Researcher: The target is a putative pterin-4-alpha-carbinolamine dehydratase: MNTLNNQPCEACRADAPEVSEQEKESLFPQIPEWIQVEEDGVEKLQRHFSFRNFEQALAFTNQVGQLAEREGHHPAILTEYGKVTVTWWTHKINGLHRNDFICAAKTDTLLDQ

The starting design is a 70-residue minibinder: HLPESILEIFKELSDDETEDFLKQLEERRAYIGGRISKIIFAIELEVDGETRYYLTTIYKDGAMEARRVN

A model of the two together, with the target as the first chain:
């Protein structure tokens, strides 16, 4: 059972290790629509969301922003006509922390609303 | 040619399951390019009534690997 979306984000110290490759084996099946990308040496989680028009894309963008404020963890959000791209990573460690997977899973639950 | 890790996976799949795997692989391969040099993702298949996940990596040079994780 996927439990990531029910967990609060954790405090993240600047010296926290990135999630290990072995940890990813249990994490990625819980967010199968998300892709890890390596961009300029930084690992990030990214998903594209499609909508009918810009108004719906903007509404989703605001929902993601509200989630970020609630969790105290913030993504990049790119809003285009009919499309929102959400990218989670942890700036403090310049890579992926468990919080990024938690927030990716919570982002997916916004579609249920 | 497909890499050995993926060919080993296909030995356990039906033709339809293999086609599904390849479709998901091709959809994700499109992310490679520009500033994005490597991607990792889960491929999800329904096999014999069970959901299988394959953690898959694609590199900028076209190399790829996959491994079942459940």
């Amino acid at each position: 059972m996927n439990t990531l979306n029910n967990q609060p984000c954790e405090a993240c110290r600047a010296d926290a290790p990135e999630v290990s490759e072995q940890e990813k084996e249990s994490l990625f099946p819980q967010i199968p629509e998300w892709i890890q990308v390596e961009e300029d040496g930084v690992e990030k989680l990214q998903r594209h969301f499609s909508f009918r028009n810009f108004e719906q894309a903007l509404a989703f963008t605001n929902q993601v922003g509200q989630l970020a404020e609630r969790e105290g963890h913030h993504p990049a959000i790119l809003t285009e006509y009919g499309k929102v791209t959400v990218t989670w990573w942890t700036h403090k460690i310049n890579g992926l922390h468990r919080n990024d997977f938690i927030c990716a899973a919570k982002t997916d639950t916004l579609l249920d609303q | 040619h497909l890499p050995e890790s993926i060919l080993e996976i296909f030995k356990e799949l039906s033709d339809d399951e293999t086609e599904d795997f390849l479709k998901q692989l091709e959809e994700r391969r499109a992310y490679i390019g520009g500033r994005i040099s490597k991607i990792i993702f889960a491929i999800e298949l329904e096999v014999d009534g069970e959901t299988r996940y394959y953690l898959t990596t694609i590199y900028k040079d076209g190399a790829m690997e996959a491994r079942r994780v459940n």

How does it sit?

Modeller: The structures and binding outcomes here are all computed predictions, not measurements. The binder's first strand pairs with a target strand, making backbone hydrogen bonds from Ser37 and Lys38 to target Glu38, and from Ile40 to target Gln36. Binder Ile39 lies over target Ile35 and Val37, while binder Arg35 reaches two nearby acidic residues. Other side chains of the sheet face a target helix bearing Glu25, Phe28 and Pro29. This design is the reference until a mutant betters it.

Researcher: Would you keep the L55Y mutant or drop it?

Modeller: Either way; predicted binding hardly shifts. Leu55, on the binder's second strand, rests against target Lys24, Glu25 and Phe28. Tyrosine keeps those contacts and extends to target Glu21, but the extra reach along this largely charged helix seems to add little. The reference keeps leucine.

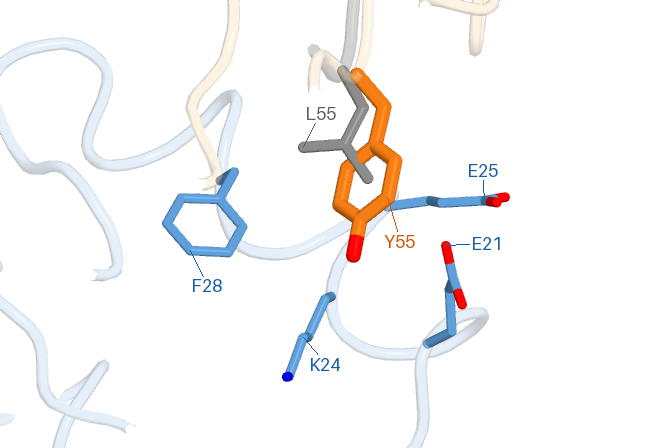
L55Y beside target Glu21, Lys24, Glu25 and Phe28, with the old side chain gray, the new one orange and target residues blue. These views use one predicted model apiece and draw its polar contacts as dashes; a bond that most other predictions lack is treated as absent in the text.

Researcher: After L55V, how well does the binder bind?

Modeller: It is predicted to bind about as well as before. The shorter valine only grazes target Lys24, Glu25 and Phe28, while binder Lys38 gains a salt bridge to target Glu43. That may offset the looser fit, or close packing here may be dispensable. The reference is unchanged.

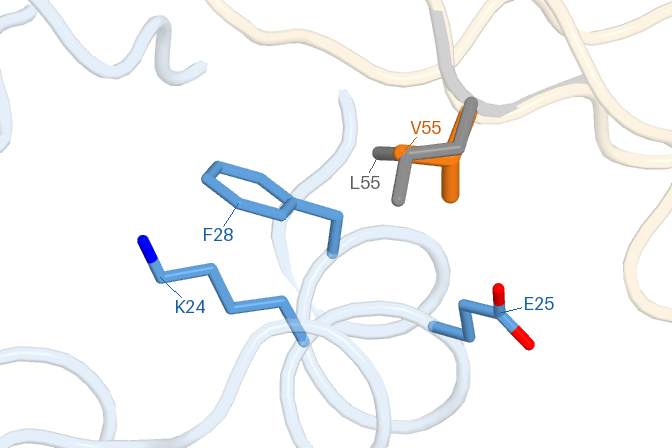
L55V with target Lys24, Glu25 and Phe28.

Researcher: What do S37N and L55F together do to affinity?

Modeller: Predicted affinity decreases. On the binder's first strand, Asn37 loses the backbone hydrogen bond that serine makes with target Glu38. Phe55 meets the same target residues as leucine. That points toward disturbed strand pairing, though this mutant doesn't separate the substitutions.

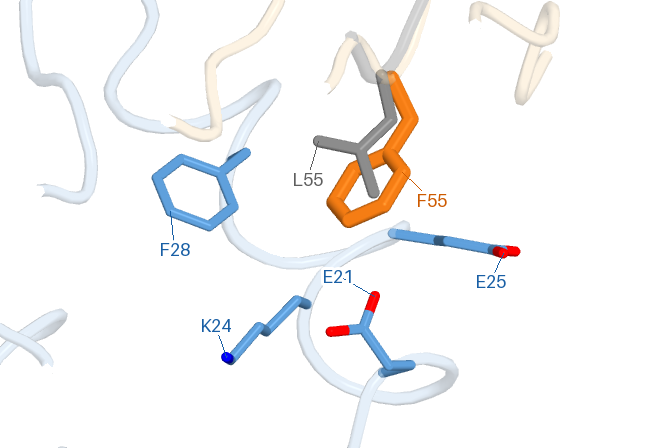
L55F with target Glu21, Lys24, Glu25 and Phe28.

Researcher: Is R35F with R67L likely to harm binding?

Modeller: Yes, the prediction is weaker binding. Arg35, in a binder loop, forms salt bridges with target Glu39 and Asp40, and Arg67, on the third strand, forms one with target Glu25. Phenylalanine and leucine cannot pair with carboxylates and merely brush the surface. Either loss of charge could be responsible.

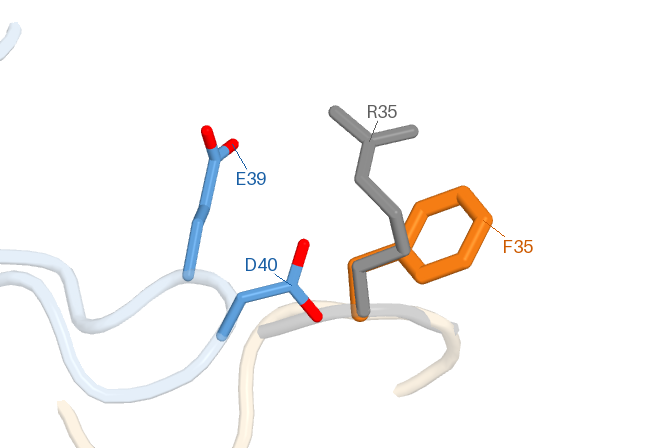
R35F with target Glu39 and Asp40.

Researcher: Keep or drop I39M?

Modeller: Drop it; modelled binding suffers. The branched isoleucine on the first strand covers target Ile35 and Val37, whereas methionine holds only Ile35. Binder Lys60 gains a salt bridge to target Glu38, but binder Tyr31 loses its hydrogen bond to target His48, Arg35 its bridge to target Asp40, and Ile36 its contact with target Val37. Isoleucine's shape probably helps seat the surrounding interface.

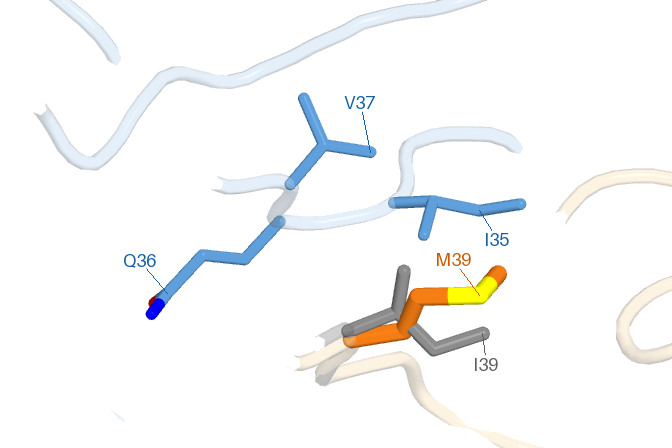
I39M with target Ile35, Gln36 and Val37.

Researcher: How well does it bind after L55A?

Modeller: Far less well, by prediction. Leucine's contacts with target Lys24, Glu25 and Phe28 have no counterpart to inspect, because the mutant cannot be placed reliably on the target. Since valine and tyrosine are tolerated, I infer that this position needs more bulk than a methyl group, either to cover the helix or to support the binder's own sheet.

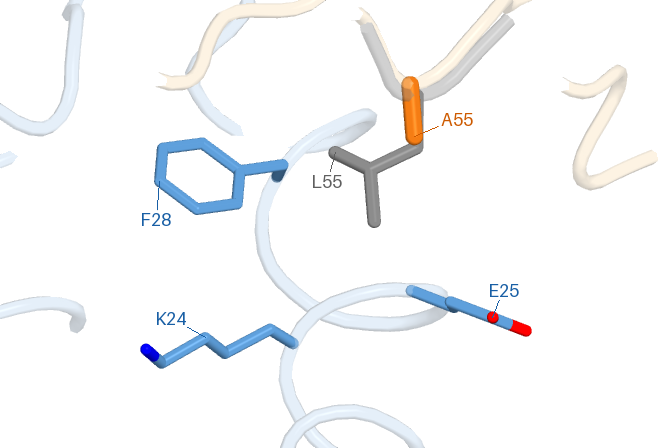
L55A with target Lys24, Glu25 and Phe28.

Researcher: Evaluate the effect of E8K with A42M on affinity.

Modeller: Computed affinity increases, and this mutant becomes the reference. Ala42, on the first strand, touches only target Phe28; the long, flexible methionine also reaches target Pro29 and Pro32. Binder Ser37 adds a hydrogen bond to target Glu38, and Lys38 a salt bridge to target Glu43. Position 8, in the binder's first helix, makes no lasting target contact with either side chain. Covering the nonpolar patch is the likelier explanation, but neither substitution is isolated.

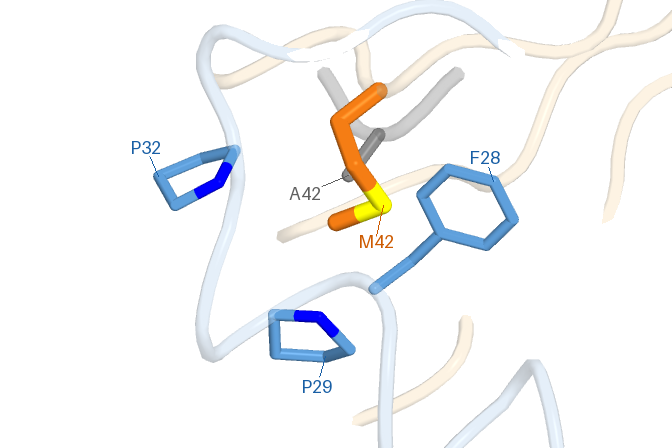
A42M with target Phe28, Pro29 and Pro32.

Researcher: Is S37N alone likely to be harmful?

Modeller: Yes, it is expected to weaken binding. Asparagine keeps the backbone pairing with target Glu38 but lacks serine's additional hydrogen bonds to that residue. Binder Arg35 also loses its backbone bond to target Asp40. A small hydroxyl seems to fit beside the paired strands better than a longer amide.

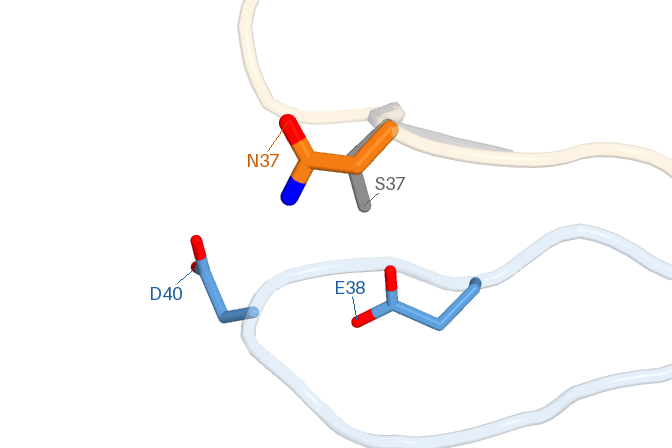
S37N with target Glu38 and Asp40.

Researcher: Would you keep a mutant with Y31F and M42A?

Modeller: Drop it; predicted binding falls. Phe31, in the binder's second helix, still lies against target Ile35 and His48, but has no hydroxyl to bond with the histidine. Ala42 gives up target Pro29 and Pro32. Binder Ser37 and Lys38 lose contacts too, although Arg28 and Ile40 gain some. Both substitutions remove something plausibly useful, so neither takes sole blame.

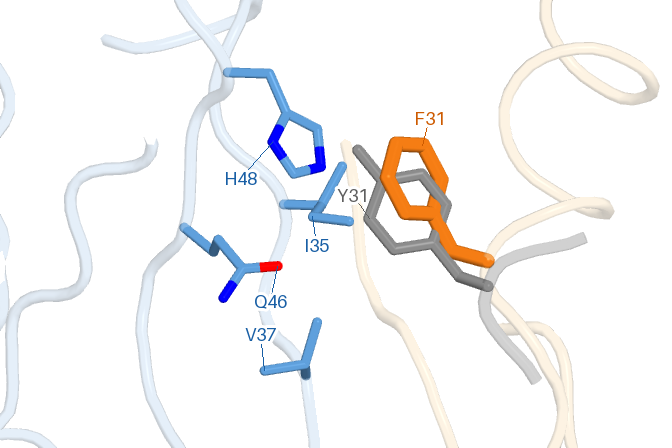
Y31F with target Ile35, Val37, Gln46 and His48.

Researcher: After R35E, how well does it bind?

Modeller: Less well than the reference, in the prediction. Arginine's salt bridges to target Glu39 and Asp40 disappear, along with its backbone bond, and glutamate puts a negative charge near Asp40. Binder Ser37 also loses a hydrogen bond to target Glu38. Repulsion has probably replaced attraction at this acidic patch.

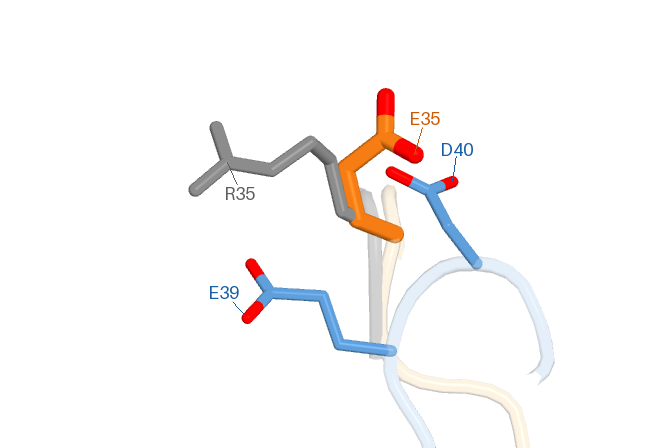
R35E with target Glu39 and Asp40.

Researcher: How does affinity respond to R35H with I39M?

Modeller: Modelled affinity decreases. His35 keeps the backbone bond and makes another hydrogen bond to target Asp40, but this shorter, mostly neutral residue forms no salt bridges. Met39 only skims target Ile35, Gln36 and Val37, and binder Tyr31 comes away from target Ile35 and His48. I39M is unfavorable alone in the starting design, so histidine's share is uncertain.

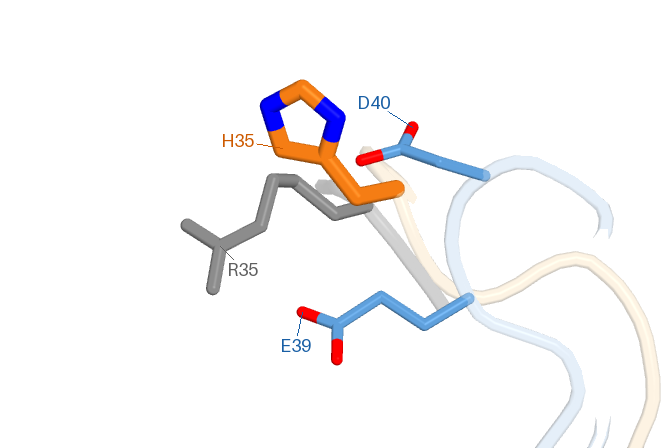
R35H with target Glu39 and Asp40.

Researcher: Is V69I likely to harm binding?

Modeller: No, it is predicted to help, and it joins E8K and A42M in the reference. Val69, in the loop at the binder's end, touches target Glu25. Isoleucine's extra carbon extends the contact to target Pro29. Binder Leu55 loses touch with target Lys24 and Glu25, and Arg35 stops leaning on target Glu39 while keeping the salt bridge. Covering the proline ring apparently outweighs those losses.

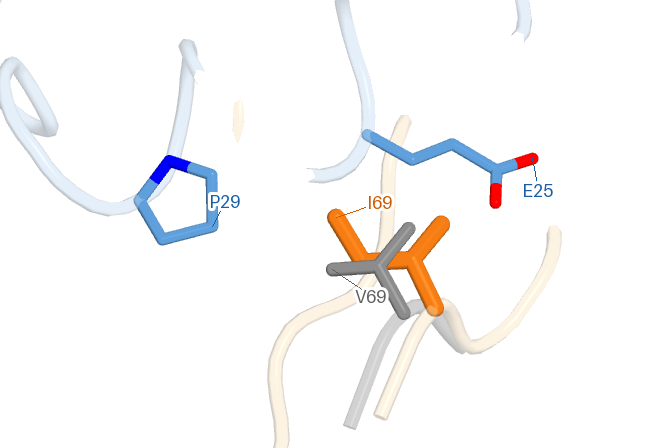
V69I with target Glu25 and Pro29.

Researcher: Would you keep F41Y or drop it?

Modeller: Drop it; computed binding suffers. At this first-strand position, phenylalanine and tyrosine both rest on target Ile35, so the contacts don't explain the result. The added hydroxyl might be costly to shield from water, but that is conjecture.

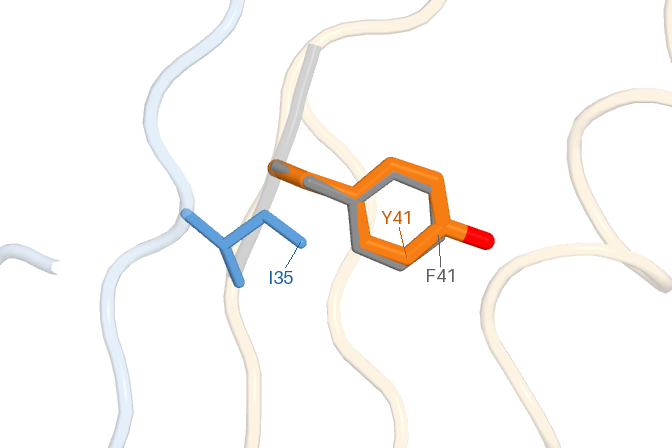
F41Y with target Ile35.

Researcher: With R35L and I39Q, how well does it bind?

Modeller: Much less well, according to the prediction. Leu35 has no stable target contact in place of arginine's salt bridges. Polar Gln39 leaves target Ile35 and Val37 and just grazes Gln36. Binder Ser37 and Lys38 lose their backbone bonds to target Glu38, although binder Arg28 gains a hydrogen bond to target Pro32. Removing charged and hydrophobic anchors together seems to partly unzip the strands.

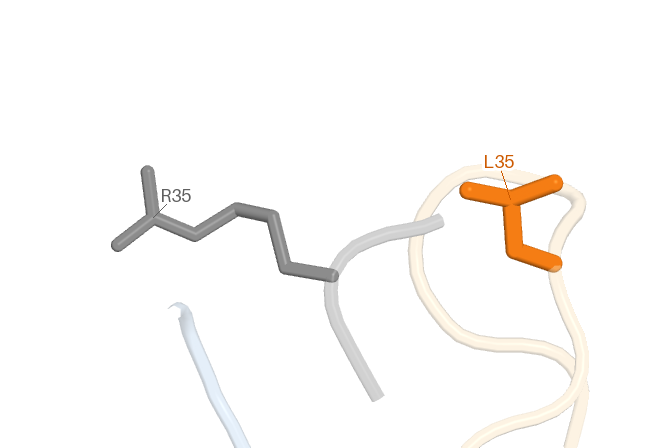
R35L, with the old binder laid onto the new pose.

Researcher: What is the effect of I39M with F41Q on affinity?

Modeller: Predicted affinity drops sharply. Met39 retains target Ile35 but loses Val37, while Gln41 still touches Ile35 as phenylalanine does. That modest contact change doesn't explain so large a fall. A polar amide may cover the hydrophobic spot poorly, compounding the cost of methionine.

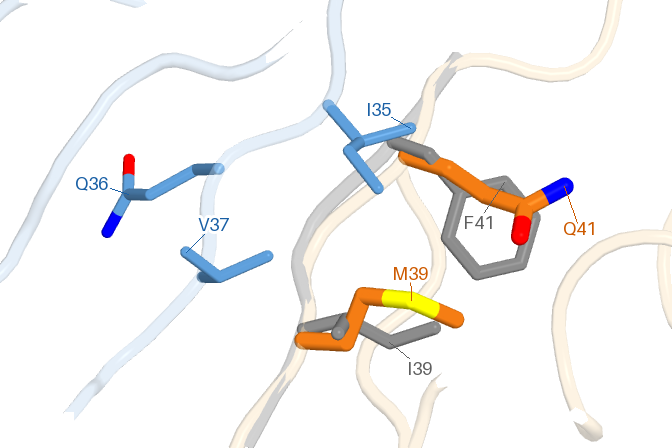
I39M and F41Q with target Ile35, Gln36 and Val37.

Researcher: Is K38R with I40P likely to be harmful?

Modeller: Yes, the predicted harm is large, and no dependable bound arrangement emerges. In the reference, binder Lys38 pairs with target Glu38 and bridges to Glu43, while binder Ile40 pairs with target Gln36. Arginine preserves the charge, but proline lacks a backbone amide hydrogen and tends to disrupt strands. It is the likelier cause, though it isn't isolated.

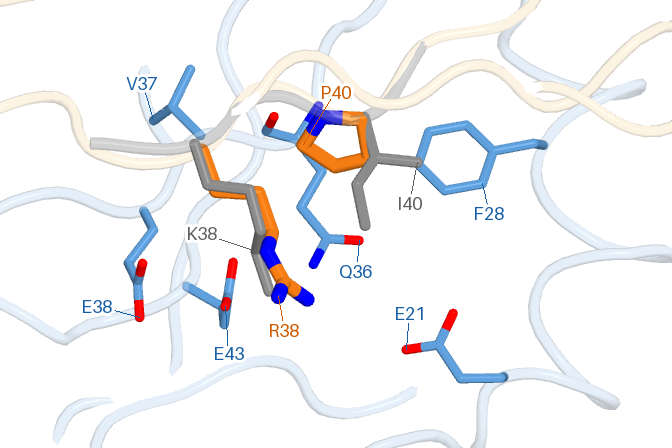
K38R and I40P laid onto the earlier design's pose, with target residues including Phe28, Gln36, Glu38 and Glu43.

Researcher: Which design comes out best overall?

Modeller: The one carrying E8K, A42M and V69I: HLPESILKIFKELSDDETEDFLKQLEERRAYIGGRISKIIFMIELEVDGETRYYLTTIYKDGAMEARRIN

It is predicted to bind far better than the starting design, and its interface is modelled with confidence.

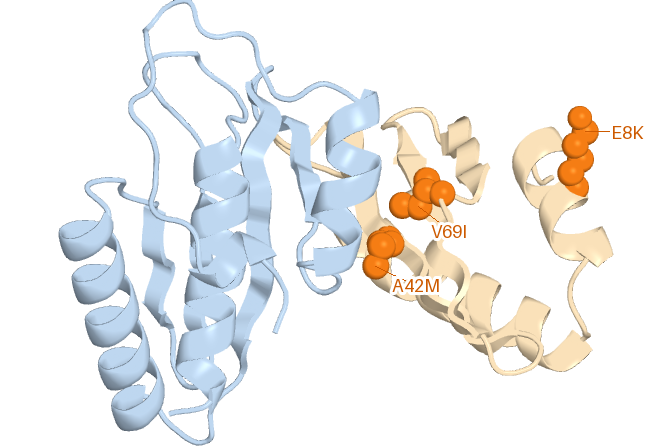
The whole final complex, with the target pale blue, the binder pale orange and side chains that differ from the start as orange spheres.

Researcher: So what does this target want from a binder?

Modeller: The predictions favor an intact binder strand paired with target Gln36 and Glu38, with a small hydrogen-bonding serine at binder position 37. Around target Ile35 and Val37, they favor the binder's branched Ile39 and nonpolar, aromatic Phe41, with Tyr31 bonding to target His48. Positive charge suits binder position 35, opposite target Glu39 and Asp40. Binder Lys38 and Arg67 also meet acidic partners, though their separate value is untested.

Around target Phe28, Pro29 and Pro32, the predictions favor greater hydrophobic reach, from binder Ile69 and probably Met42. Binder position 55 accepts valine, leucine or tyrosine, but not alanine. They also argue against an acid at binder position 35, asparagine at 37, methionine at 39 and tyrosine at 41, and, from combined substitutions only, against glutamine at 39 or 41 and proline within the pairing strand.